# Designing a nanobody against holo-[acyl-carrier-protein] synthase

The target is bacterial holo-[acyl-carrier-protein] synthase, which activates acyl carrier protein by attaching its phosphopantetheine arm.

Target sequence: MIIGIGSDLIDIRRIEKTLARHGSRFTERVFTERERAKAESRKRQADTYAKRFAAKEACSKALGTGLSHGVFWRDMEVINLPSGKPTMSLTNGAEVRLQSMMPEGMKAVVHLSITDEYPMAQAFVIIEAVPA

Starting nanobody: QVQLVESGGGSVQPGESLRLSCQASGRSISNDDMAWYRQAPGKQRELVARILPDLSIKYGDSAWGRFTISRDNTRNTVYLQMTSLNVEDTAVYYCNGAGFSGSDYLDIKDYWGRGTQVTVSS

Predicted complex (target, then binder):
């Protein structure tokens, strides 16, 4: 059953400006070391950062907290499965919140979809409860 | 309206320890990046340590595992424990906070304390 849903749309050019102005101050605050390594390996680093920023915003909305109640940016990590499919890995306060949403006898499945068409990036997150 | 007041600076001999405190007022630091910077005479201000709201820490090169940053959000205070001090650690130490301005999380606004002098000499 669907427990949460969130989406976010961001102009990549705003991420470009933020990166130019704040650099590692911004990227270290919002992204994990693994996420930064991934983005910095790409020719269009801002595109990757923007997509992952949107994913975290979408996830925070799906959790129903935004970036509050112990839910921090780096606790919602975008990772890739071996297939290359993106998903979210939640830790610390984000994981605590996720588990608190689950009905008894159920486990969480987080679905992530990301797309971009320059200058826009979009992410969509569904939190599903499935039988444990 | 946000104020940061540093304390705990002073003169010490090489090898000794100091603990710096930074008291914030006018806003809660719980969602802000907090940091210590230092500036030695004739040098650029440099990062000593930064601690994020999620308690992740970045140390500057000069800290070399000798310094520990911590925060107490309930007291609205940040600390820097300095050990094994040497003459090269002589500087003004500044407390820094950085919060997002606005709700879009894309702009970082810094706020600074006045600094506290640390002097290491024999």
């Amino acid at each position: 059953m669907i427990i949460g849903i969130g989406s976010d749309l961001i102009d990549i050019r705003r991420i470009e400006k933020t990166l130019a102005r704040h650099g590692s101050r911004f990227t270290e605050r919002v992204f994990t070391e693994r996420e930064r390594a991934k983005a910095e390996s790409r020719k269009r680093q801002a595109d990757t950062y923007a997509k992952r920023f949107a994913a975290k915003e979408a996830c925070s909305k799906a959790l129903g907290t935004g970036l509050s109640h112990g839910v921090f940016w780096r606790d919602m990590e975008v990772i890739n499965l071996p297939s290359g499919k993106p998903t979210m890995s939640l830790t610390n306060g984000a994981e605590v919140r996720l588990q608190s949403m689950m009905p008894e006898g159920m486990k969480a499945v987080v679905h992530l979809s990301i797309t971009d068409e320059y200058p826009m990036a979009q992410a969509f997150v569904i939190i599903e409860a499935v039988p444990a | 309206q946000v104020q940061l007041v540093e304390s705990g600076g002073g003169s010490v001999q090489p090898g000794e320890s100091l603990r710096l405190s930074c008291q914030a007022s006018g806003r809660s630091i719980s969602n802000d990046d907090m940091a210590w910077y230092r500036q030695a005479p004739g040098k650029q201000r440099e990062l000593v340590a930064r601690i994020l709201p999620d308690l992740s820490i970045k140390y500057g090169d000069s800290a070399w595992g000798r310094f520990t940053i911590s925060r107490d959000n309930t007291r609205n205070t940040v600390y820097l424990q300095m050990t094994s001090l040497n003459v090269e650690d002589t500087a003004v130490y500044y407390c820094n906070g950085a919060g997002f301005s606005g709700s879009d999380y894309l702009d970082i606004k810094d706020y600074w304390g006045r600094g506290t002098q640390v002097t290491v000499s024999s």

The target site is mostly helical and rich in arginine. It takes in R14, T18, R21, H22, R25, E28, R29, F53, W73 and R74, along with loop residue F72. Nanobody numbering is sequential rather than antibody-specific.

The structures and binding effects here are a prediction model's plausible estimates, not measurements. Each variant mutates the nanobody and is compared with the parent, the best design so far.

## CDR1 and CDR2 around target R29

The first variant is D33->N + L52->I. Both original residues rest against target R29, and D33 forms a salt bridge with it. The pair is predicted to be severely damaging, and no reliable binding pose emerges. Losing the charge or branching the side chain nearer the backbone could be responsible.

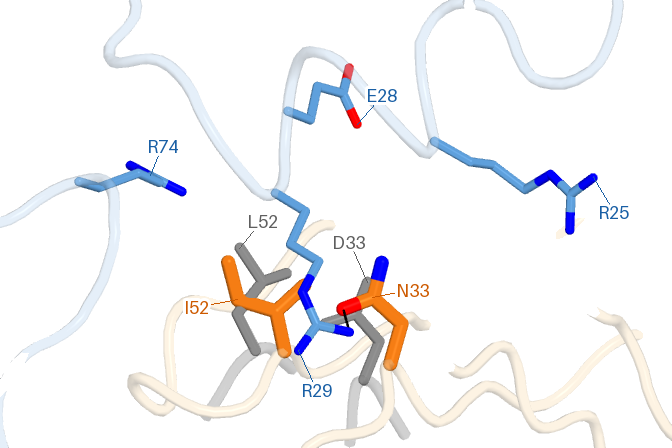
D33->N + L52->I near target R25, E28, R29 and R74, with old side chains gray, new ones orange and target residues blue. Only one of the repeated predictions is pictured each time, with dashes for its possible hydrogen bonds; the discussion ignores those that don't recur across predictions.

In L52->F + S103->G, the leucine lies against target R29, while the CDR3 serine has no lasting contact. The calculation favors this variant, which becomes the parent. F52 reaches target E28 and R74 as well as R29, and G103 makes no stable contact. A broad ring plausibly suits these long side chains, though the glycine may also contribute.

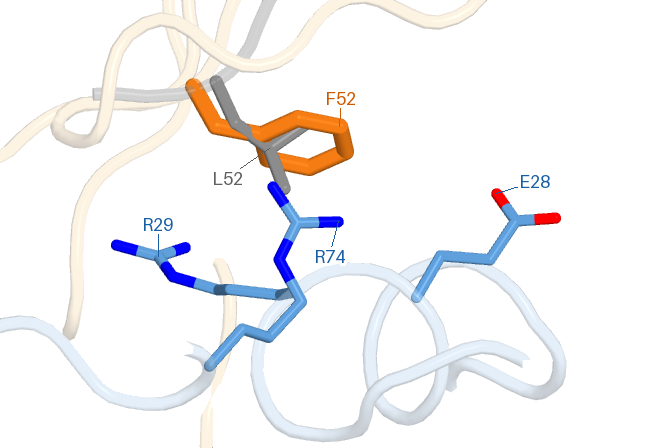
L52->F with target E28, R29 and R74.

## CDR3 across the helical face

D104->S + Y105->L replaces a salt bridge to target R14 and a ring lying against target F53, E57 and W73. It is expected to reduce affinity. S104 only grazes R14, L105 finds no steady partner, and binder I108 loses target F26. The smaller side chains seem to give up contacts without replacing them.

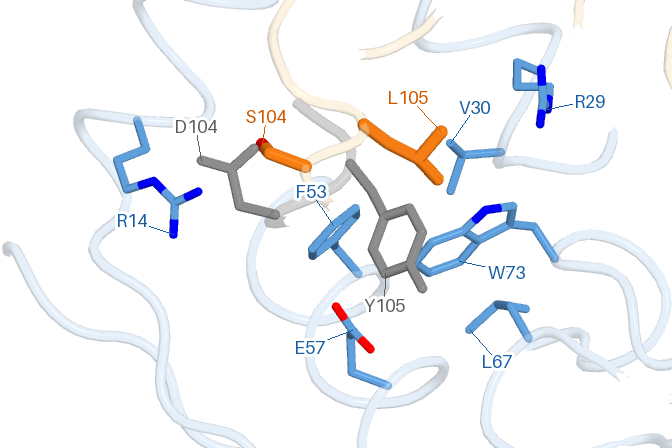
D104->S + Y105->L with target R14, F53, E57, W73 and nearby residues.

F100->M + D110->L changes a ring resting on target R29 and an aspartate paired with target R25. The calculation disfavors it. M100 and L110 still touch those arginines, and binder Y37 and N96 gain hydrogen bonds to R25. However, the salt bridge at 110 disappears, as does the one between binder D107 and target R21, and these losses may outweigh the gains.

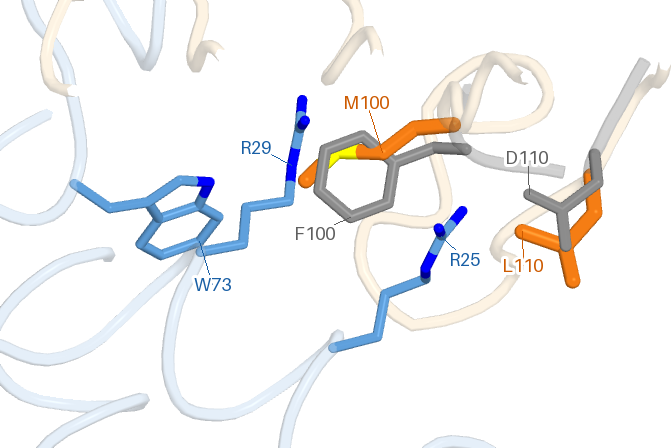
F100->M + D110->L with target R25, R29 and W73.

## CDR2 beside target R25, F72 and R74

S56->G removes a hydroxyl-bearing side chain from a residue that hydrogen-bonds to target R74. The mutation is predicted to be beneficial and is carried forward. G56 hardly meets R74, so contacts do not explain the gain. Glycine may let the loop adopt a more comfortable shape.

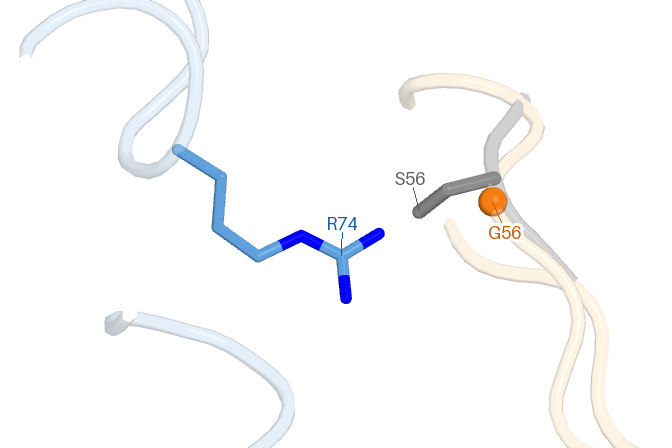
S56->G beside target R74.

Next comes R50->L + D54->F. Binder R50 lies against target R25 despite their like charges, while D54 touches target F72 and pairs with R74, close to the acidic D75. This variant is strongly disfavored, and the model cannot place it with confidence. Either hydrophobic replacement may be unsuited to such charged surroundings.

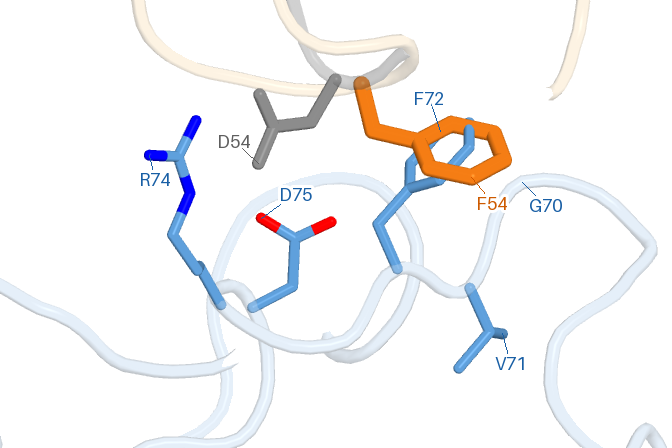
D54->F, with the variant laid onto the parent's pose, near target F72, R74 and D75.

## CDR3 near target R29 and W73

In G99->E + Y105->S, the glycine only brushes target R29, and the tyrosine in this parent rests on target W73. The combination is predicted to be advantageous and becomes the parent. E99 has no persistent partner and S105 just grazes target T18, so no new contact accounts for the result. Added negative charge near a basic surface, or a resettled loop, may help. Evidently the design can do without this tyrosine.

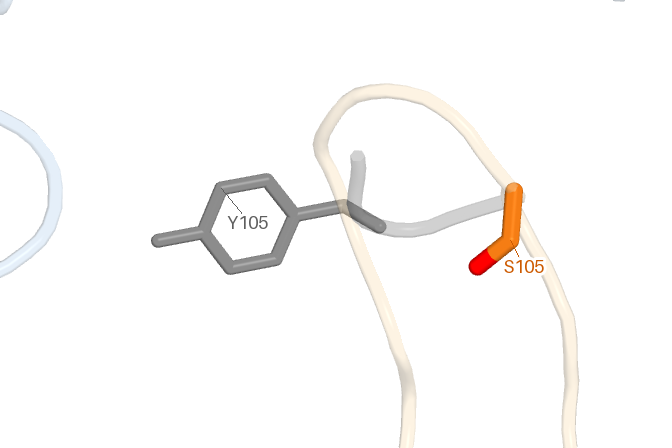
Y105->S, with the old binder laid onto the new pose and no target residue close enough to draw.

## The CDR2 contact surface

P53->T replaces a proline touching target R29 and F72. The calculation disfavors the change. T53 keeps F72 but loses R29, and the backbone hydrogen bond from binder N31 to R29 also goes. Proline's rigid ring probably helps hold this region in register.

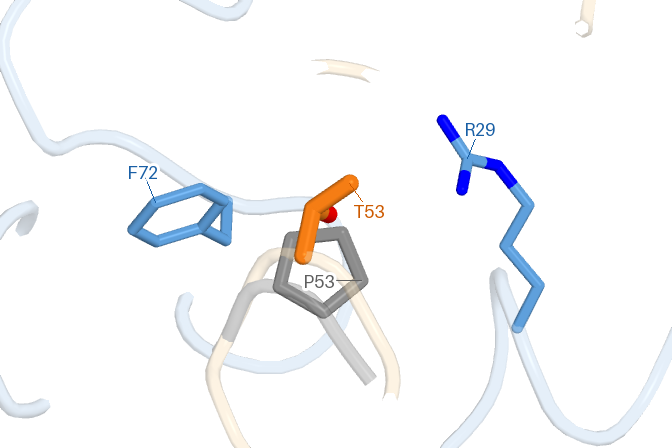
P53->T with target R29 and F72.

R50->F changes the arginine lying alongside target R25. It is expected to reduce affinity sharply. F50 scarcely reaches R25, and new contacts from binder D33 to target R29 and binder L106 to target I15 do not compensate. Arginines can stack despite their charge, so the long, polar side chain may fit better than its charge suggests.

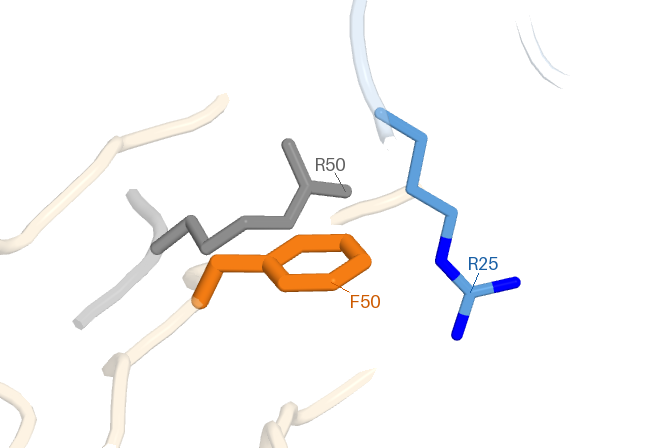
R50->F beside target R25.

## CDR2 and CDR3 at target R74 and R14

D54->N + G103->R alters the aspartate that touches target F72 and pairs with R74, plus a glycine whose backbone now hydrogen-bonds to target R14. The predicted effect is highly deleterious. N54 keeps F72 and hydrogen-bonds to target D75, but loses the salt bridge. R103 retains the backbone bond while placing a positive charge beside R14, and binder L106 and D107 lose hydrogen bonds to target T18 and H22. Either charge change could be at fault.

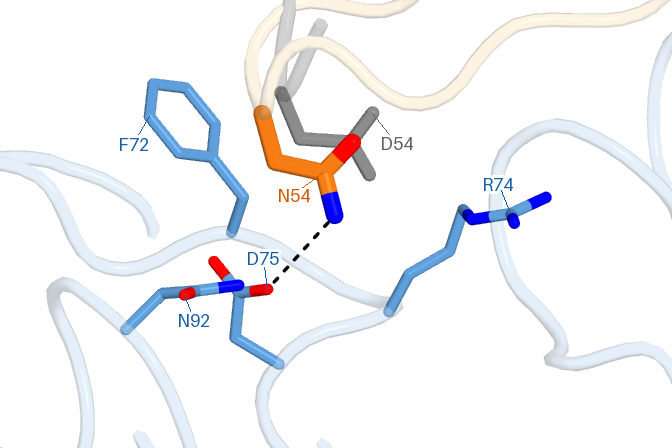
D54->N with target F72, R74, D75 and N92.

L106->D replaces a leucine nestled against target R14, T18 and F53, with its backbone hydrogen-bonded to T18. The mutation is predicted to be deleterious. D106 gains a salt bridge to R14 and still hydrogen-bonds to T18, but no longer touches F53. Nonpolar packing appears to be worth more here than another charge pair.

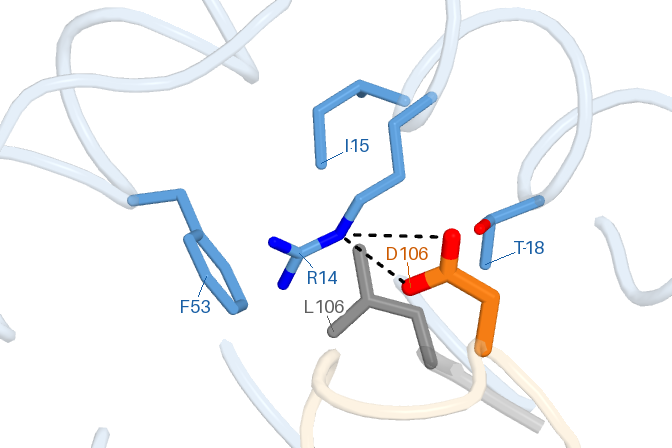
L106->D with target R14, I15, T18 and F53.

D54->E + G103->W again changes the partner of target F72 and R74 and the glycine bonded to target R14. The calculation heavily disfavors it. E54 preserves both the F72 contact and the salt bridge, while W103 leans on R14 without the backbone bond. Keeping the charge is therefore not enough in this pair, and either the longer acid or the bulky ring may disturb the fit.

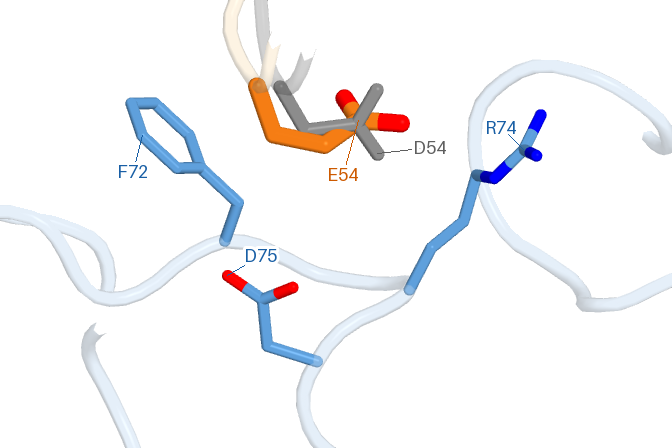
D54->E with target F72, R74 and D75.

D54->I + L106->F replaces the aspartate at target F72 and R74 and the leucine at target R14, T18 and F53. A large loss of affinity is expected, and no dependable pose is found. Isoleucine cannot form the salt bridge and phenylalanine may crowd the leucine's niche, but their effects cannot be separated.

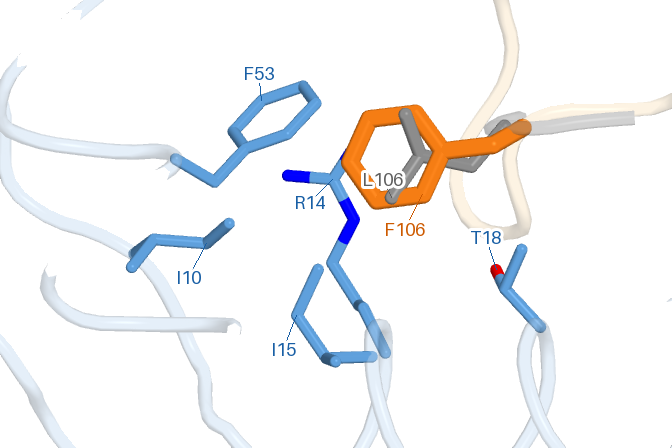
L106->F with target I10, R14, I15, T18 and F53.

## CDR3 along the target's R14 to R25 stretch

D104->I changes a residue that, in this parent, engages target R14 only through a backbone hydrogen bond. It is predicted to be neutral, and the parent is retained. I104 makes the same bond, which probably explains why such a different side chain is tolerated.

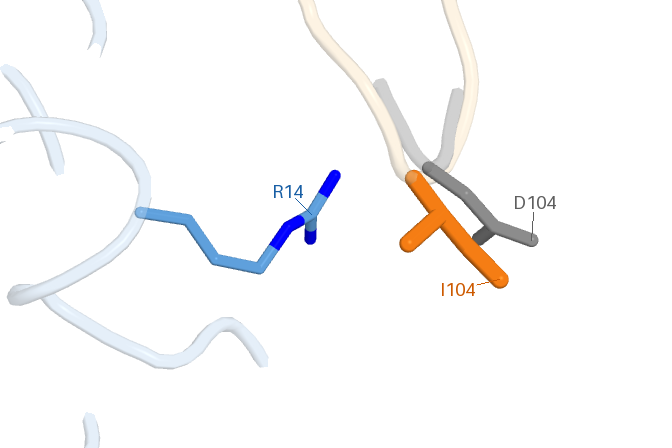
D104->I beside target R14.

I108->P replaces a residue that touches target H22 and R25 and hydrogen-bonds to H22 through its backbone. This is predicted to be very damaging. P108 still touches H22 but loses that bond and the R25 contact, while binder N31 and P53 lose their hold on target R29. Proline lacks an amide hydrogen and restricts the backbone, which may shift the whole interface.

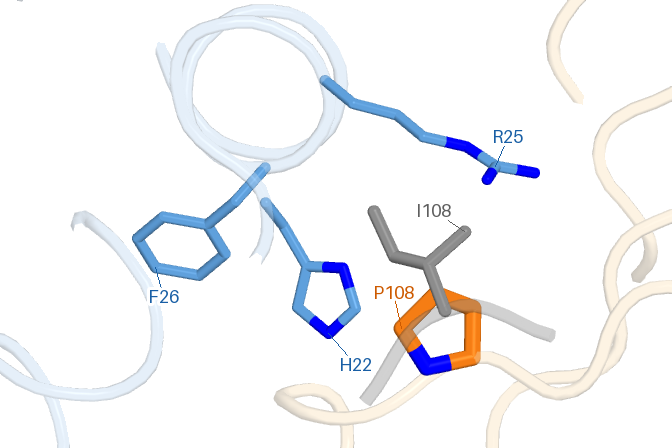
I108->P with target H22, R25 and F26.

## Partners of target R74, R25 and R21

In D54->L + G56->E, the aspartate touches target F72 and pairs with R74, which the glycine only skims. The variant is strongly disfavored by the calculation. L54 keeps F72 and E56 takes over the salt bridge, but binder F52 loses R74. Relocating the charge may displace that arginine, or the loop may need its glycine.

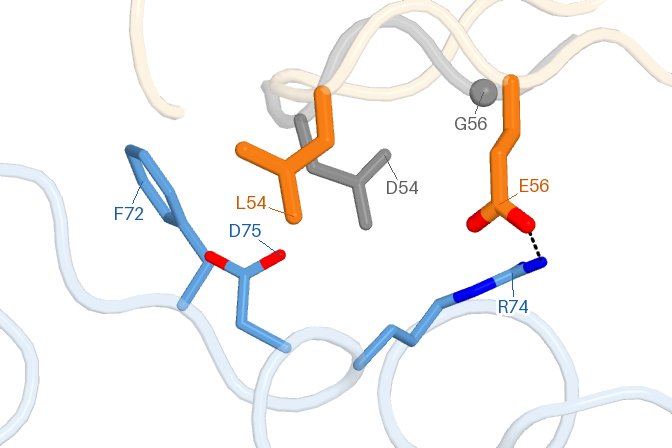
D54->L + G56->E with target F72, R74 and D75.

R50->N + D107->W changes the arginine against target R25 and an aspartate that pairs with target R21 and hydrogen-bonds to H22. It is expected to reduce affinity. N50 has no lasting contact, and W107 merely brushes H22. Lost interactions at either position could explain the decline.

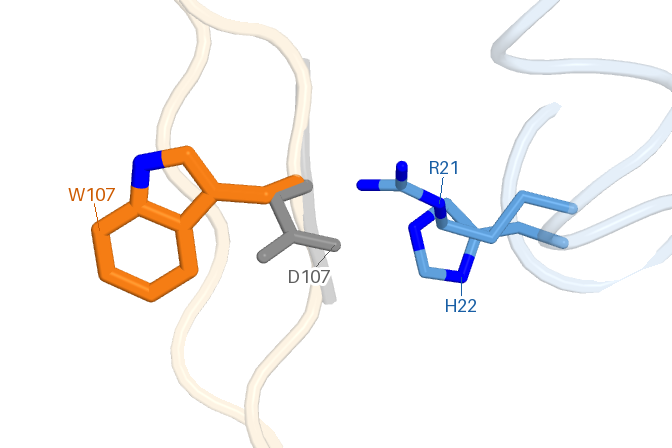
D107->W with target R21 and H22.

## What this target wants from a binder

The best design carries L52->F + S56->G + G99->E + S103->G + Y105->S. Its modelled interface is confident, and it is predicted to bind much better than the starting nanobody.

Final sequence: QVQLVESGGGSVQPGESLRLSCQASGRSISNDDMAWYRQAPGKQRELVARIFPDLGIKYGDSAWGRFTISRDNTRNTVYLQMTSLNVEDTAVYYCNGAEFSGGDSLDIKDYWGRGTQVTVSS

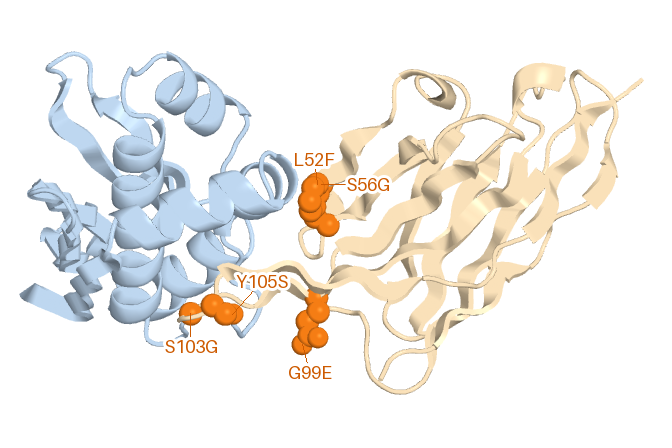
The final complex, with the target pale blue, the binder pale orange and side chains that differ from the start as orange spheres.

The predictions favor acidic binder residues facing the target's arginines: D33 at R29, D54 at R74, D107 at R21 and D110 at R25. Every replacement of these is disfavored, though always alongside another mutation, so their individual importance is uncertain.

Between the charge pairs, the favored design places binder rings F52 and F100 against target R29, with F100 also reaching F26, V30 and W73. Single mutations support keeping arginine at binder position 50, proline at 53, leucine at 106 and isoleucine at 108, and they favor glycine at 56. Position 104 tolerates isoleucine when its backbone makes the contact. Less directly, the results favor glycine at 103 and the E99 and S105 pairing.

The calculations argue against an aromatic ring at 50, an acid at 106, proline at 108 and, more tentatively, bulk at 103. A new salt bridge is not predicted to help where it comes at the cost of established packing.